Residue replacements in a minibinder against a Flavobacteriales ribonuclease inhibitor

The target was a ribonuclease inhibitor from Flavobacteriales: MSIKTIIIDGKNFSTLKTFYEEIDRVLTKDLDWKTGHNLDALNDIFRGGFGVTEYKEPIILIWKNISKSKNDLGIKATQRFYKIKICTDKYNISNVKHWKVKLKELFHKNGKTLFSIIVEIIKENEHIEFKFEN

The starting minibinder was: NELLEKGIEYFAALKDDEDDKESMRNKLRAMSLEALKEKVRDFVEDMFDVGHIDDEQAAKLKKKLAEIN

All structures and binding effects described here were computed, and none was measured.

1. The first candidate carried p.Ala13Val in helix 1 of the binder, where the alanine backbone hydrogen-bonded to target Lys100. It greatly underperformed in silico against the starting design, which remained the template, meaning the best design so far. No reliable bound arrangement emerged, so contacts could not explain the loss.

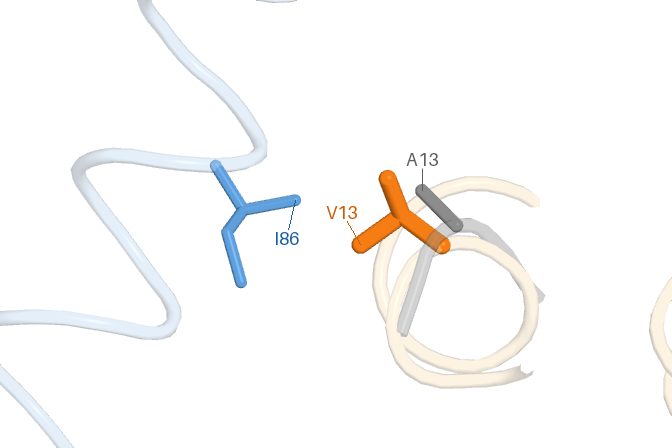
The p.Ala13Val variant laid onto the template's pose near target Ile86, with the old side chain gray, the new one orange and target residues blue, as in all close-ups. Each close-up shows one of several predicted models, with close polar atoms joined by dashes; the text follows the consensus of the predictions, so the two can differ.

2. Also in helix 1, p.Gly7Val replaced a glycine with no lasting target contact. The predicted effect was strongly negative. Val7 made none either, but binder Tyr10 lost target Lys83 and Ile84, while binder Asp16 gained a salt bridge to target Lys100. The added bulk may have shifted the helix.

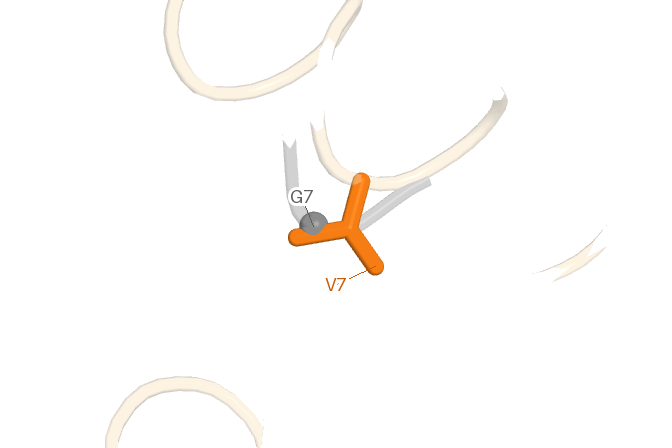
The p.Gly7Val site, with no target residue close enough to draw.

3. Binder Phe43, in helix 3, rested against target Cys87 before p.Phe43Leu. The replacement was expected to hurt. Leu43 only grazed target Ile84, and binder Tyr10 again lost target Lys83 and Ile84. Binder Leu14 reached target Cys87 and binder Asp16 paired with target Lys100, but these gains apparently could not replace the aromatic ring.

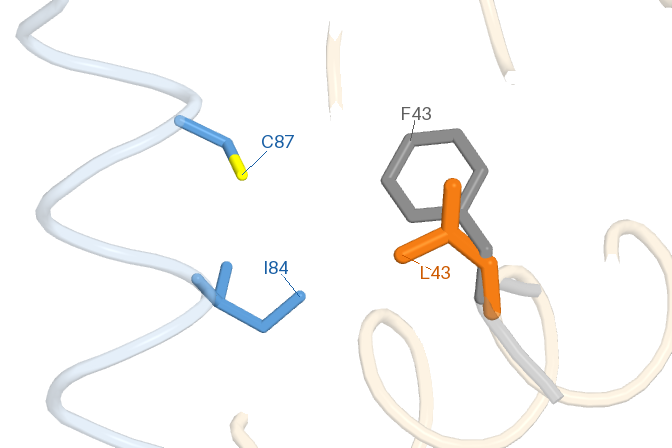
The p.Phe43Leu site with target Ile84 and Cys87.

4. Next came p.Leu33Asp, at a helix 3 position that did not engage the target. This candidate was expected to be a weaker binder. The interface contacts were unchanged, so the cost may have come from putting a charge where leucine supported the binder's fold.

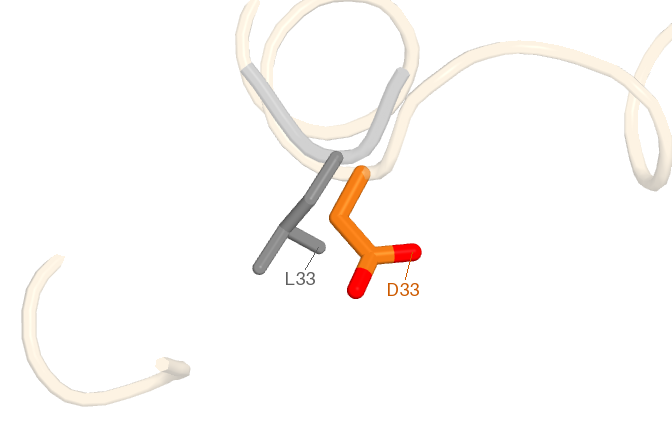
The p.Leu33Asp site, with no target residue in drawing range.

5. The replacement p.Asp42Glu lengthened an acidic side chain in helix 3 that had no persistent target contact. The candidate outperformed the template in silico and took its place. Glu42 formed no contact either. Glutamate generally suits helices better than aspartate, which may have steadied this one.

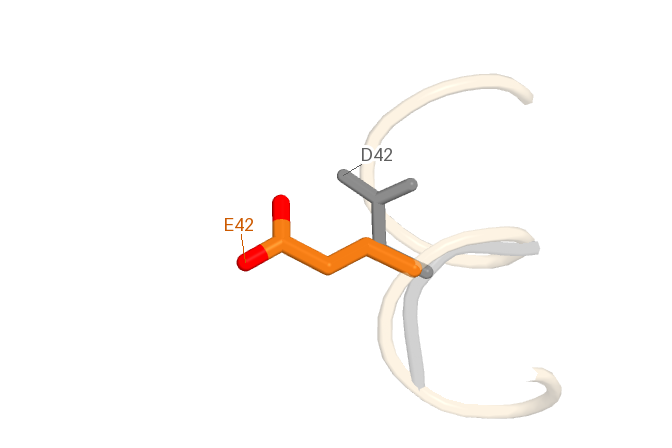
The p.Asp42Glu site, with no target residue near enough to show.

6. In the loop after helix 1, p.Asp16Gln changed a residue that formed a salt bridge with target Lys104. It was predicted to be very harmful. Gln16 merely brushed target Lys100, and the bridge was gone, suggesting that these lysines needed a negatively charged partner.

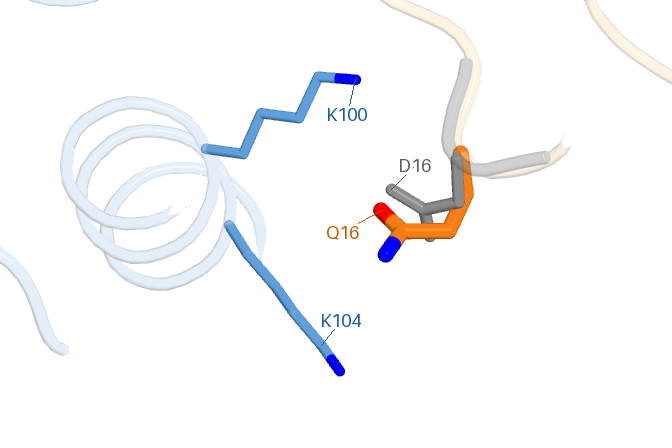
The p.Asp16Gln site with target Lys100 and Lys104.

7. Binder Tyr10 lay against target Lys83, Ile84 and Cys87, and p.Tyr10Arg exchanged its ring for a flexible, positive side chain. The candidate was expected to be a much weaker binder. It yielded no dependable complex. Arginine probably fitted this largely nonpolar patch poorly and may have been repelled by target Lys83.

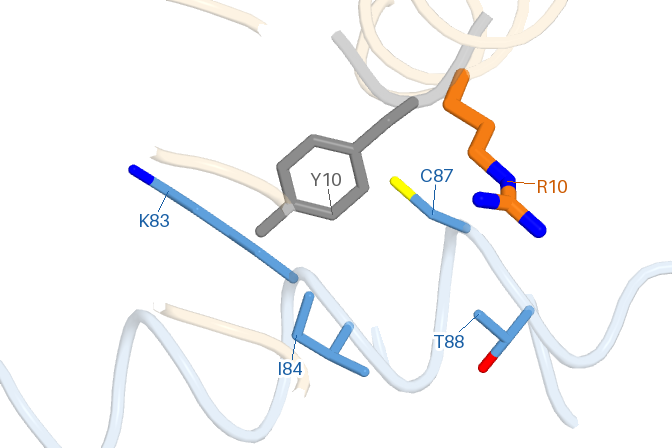
The p.Tyr10Arg site with target Lys83, Ile84, Cys87 and Thr88.

8. With p.Gly51Glu, a side chain was added in the loop after helix 3, where glycine had lightly touched target Lys17. The predicted effect was negative. Yet Glu51 leaned on target Lys17 and His37 and hydrogen-bonded to the histidine, and binder Phe43 reached target Ile84. The turn may have needed glycine's backbone freedom more than extra contacts.

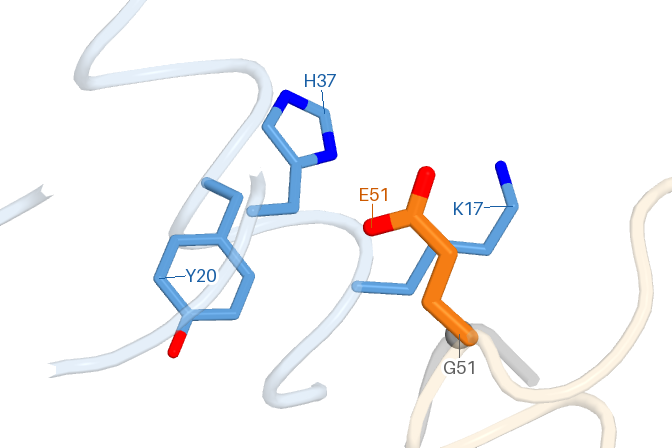
The p.Gly51Glu site with target Lys17, Tyr20 and His37.

9. The replacement p.Asp49Tyr fell near the end of helix 3. The aspartate touched target Thr15, made backbone-to-backbone hydrogen bonds with target Leu16 and Lys17, and formed a salt bridge with target Arg80. The candidate underperformed in silico. Tyr49 kept the backbone bonds and lay against Thr15 and Arg80, so the missing charge pair was the likely cost.

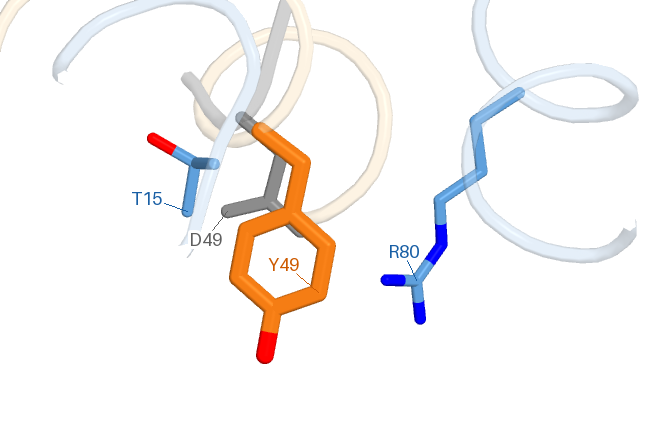
The p.Asp49Tyr site with target Thr15 and Arg80.

10. Before p.Asp54Tyr, this binder loop residue made only glancing contact with target Lys17. The replacement was predicted to be harmless but brought no gain, and the template stayed. Tyr54 had no stable target contact, while binder Asp55 came near the like-charged target Glu21. Position 54 seemed to contribute little.

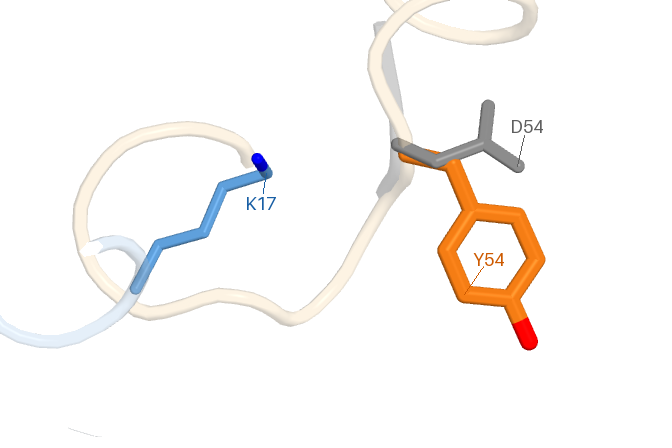
The p.Asp54Tyr site with target Lys17.

11. In helix 3, p.Phe48Gln replaced a ring that sat against target Lys17. The predicted effect was about neutral, and the replacement was not kept. Gln48 only skimmed the lysine, suggesting that close packing here was dispensable.

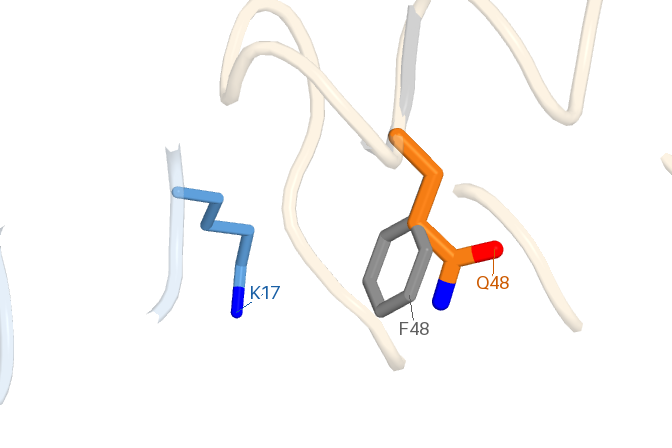
The p.Phe48Gln site with target Lys17.

12. This candidate combined p.Ala13Val, p.Phe48Leu and p.Lys60Glu. The Ala13 backbone bonded to target Lys100, Phe48 rested on target Lys17, and Lys60 in helix 4 had no regular target contact. Together they were expected to help, and all were carried into the new template. Val13 kept the hydrogen bond and added packing against target Ile86, Leu48 still met target Lys17, and Glu60 stayed clear. Binder Phe43 also reached target Ile84. No single replacement could be credited. Valine alone had fared badly in the starting design, so its effect apparently depended on the surrounding sequence, which now also included Glu42.

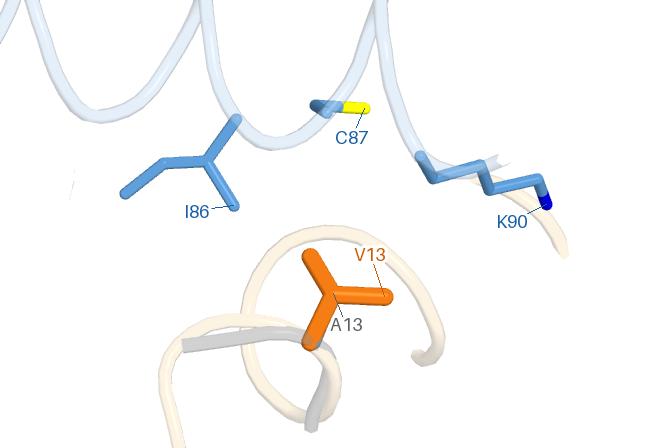
The p.Ala13Val site with target Ile86, Cys87 and Lys90.

13. Binder Asp46, in helix 3, nestled against target Arg80 and Ile84 until p.Asp46Ala shortened it. This was expected to hurt badly. No trustworthy binding geometry was found. Alanine may have lost both the close fit and a favorable negative charge near the arginine.

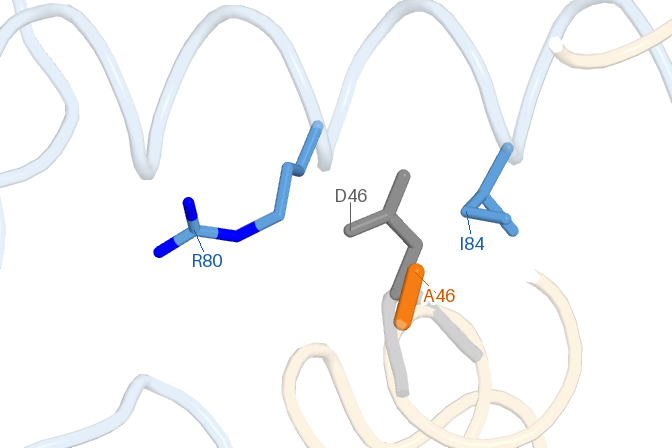
The p.Asp46Ala site with target Arg80 and Ile84.

14. In helix 2, p.Met24Val replaced a methionine that made no sustained contact with the target. The candidate was expected to be a stronger binder and became the template. Val24 made none either, but binder Asp16 now bridged to target Lys100 as well as Lys104. Altered packing within the binder may have repositioned that loop, although the same extra bridge had appeared in the poorer candidates 2 and 3.

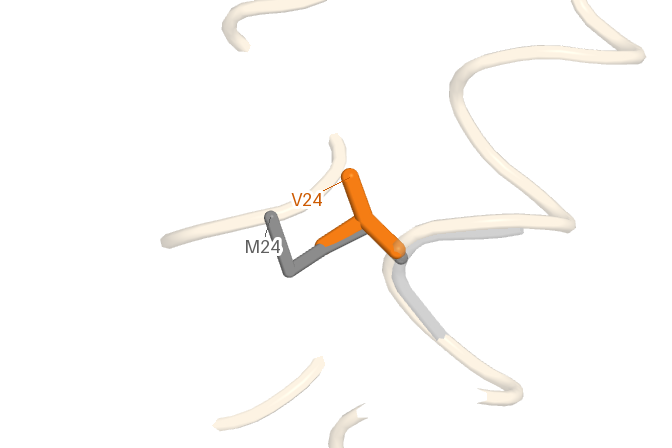
The p.Met24Val site, with no target residue close enough to draw.

15. The conservative replacements p.Asp16Glu, p.Asp46Asn and p.Val50Ile were made together. Asp16 paired with target Lys100 and Lys104, Asp46 lay against target Arg80 and Ile84, and Val50 in helix 3 fitted against target Arg80, Phe81 and Ile84. The combination was predicted to be very harmful. It gave no credible complex, and the blame could not be divided. A longer acid, a lost charge or a bulkier hydrophobic group could each have upset the fit.

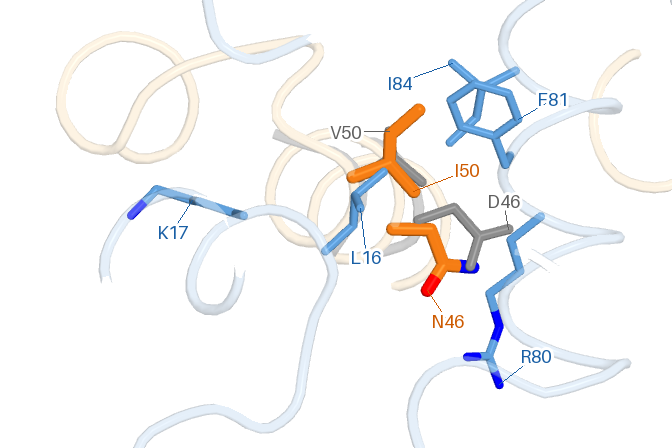
The p.Val50Ile and p.Asp46Asn sites with target Leu16, Lys17, Arg80, Phe81 and Ile84.

16. Helix 1 received p.Glu9Asn, at a glutamate that just reached target Lys90. The predicted effect was large and negative. Asn9 held no target contact, the backbones of binder Val13 and Lys15 lost their hydrogen bonds to target Lys100, and binder Phe43 left target Cys87. Asparagine, uncharged and less suited to helices, may have unsettled this whole stretch.

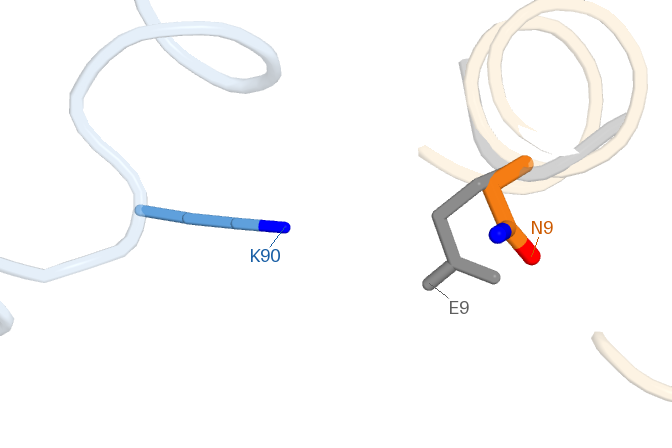
The p.Glu9Asn site with target Lys90.

17. The replacement p.Asp46Tyr put a large ring where aspartate sat against target Arg80 and Ile84. The candidate underperformed the template by a wide margin in silico. As with alanine, no convincing bound arrangement emerged. Since smaller and larger neutral residues both fared badly, aspartate's charge, its shape or both probably mattered.

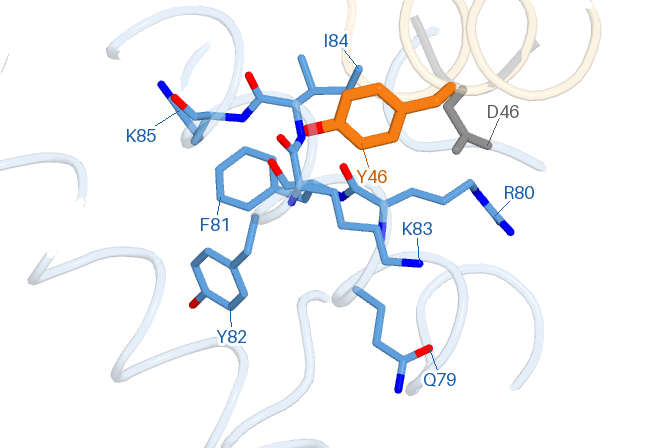
The p.Asp46Tyr variant laid onto the template's pose, with target Gln79 through Lys85, including Arg80 and Ile84.

The best design overall was candidate 14, carrying p.Ala13Val, p.Met24Val, p.Asp42Glu, p.Phe48Leu and p.Lys60Glu. It was expected to be a much stronger binder than the starting design, and its interface was modelled with confidence.

Its sequence was: NELLEKGIEYFAVLKDDEDDKESVRNKLRAMSLEALKEKVREFVEDMLDVGHIDDEQAAELKKKLAEIN

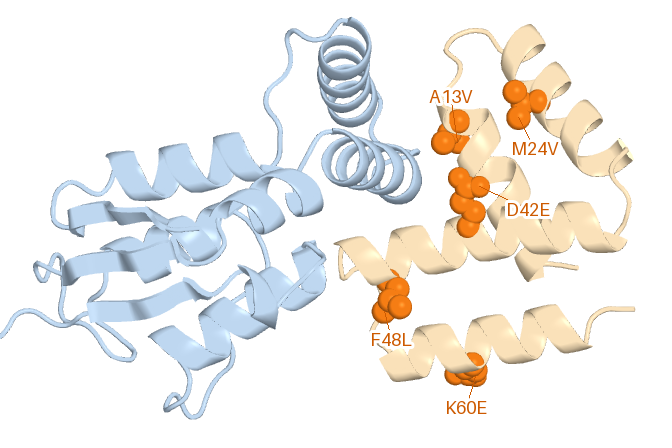
The whole final complex, with the target pale blue, the binder pale orange and side chains that differ from the start as orange spheres.

For this target, the predictions favored nonpolar cover over the helical surface formed by Phe81, Lys83, Ile84, Ile86 and Cys87. The binder supplied it with aromatic Tyr10 and Phe43, alongside aliphatic Val13, Leu14, Met47 and Val50, with Val13 tolerated only in a changed sequence context.

Around that patch, the predictions favored acids facing the target's basic residues. Binder Asp16 paired with target Lys100 and Lys104, binder Asp46 and Asp49 flanked target Arg80, and binder Glu9 sat near target Lys90. Binder Asp55 also paired with target Lys17, though it was never varied. Backbone hydrogen bonds ran from binder residues 13 and 15 to target Lys100, and from residue 49 to target Leu16 and Lys17.

Binder positions 48 and 54 appeared tolerant, and Glu42 and Val24 were favored without touching the target. The changes to avoid, by these predictions, were neutralizing the acids at positions 9, 16, 46 and 49, removing the rings at 10 and 43, enlarging Gly7 or Gly51, and putting a charge in place of Leu33.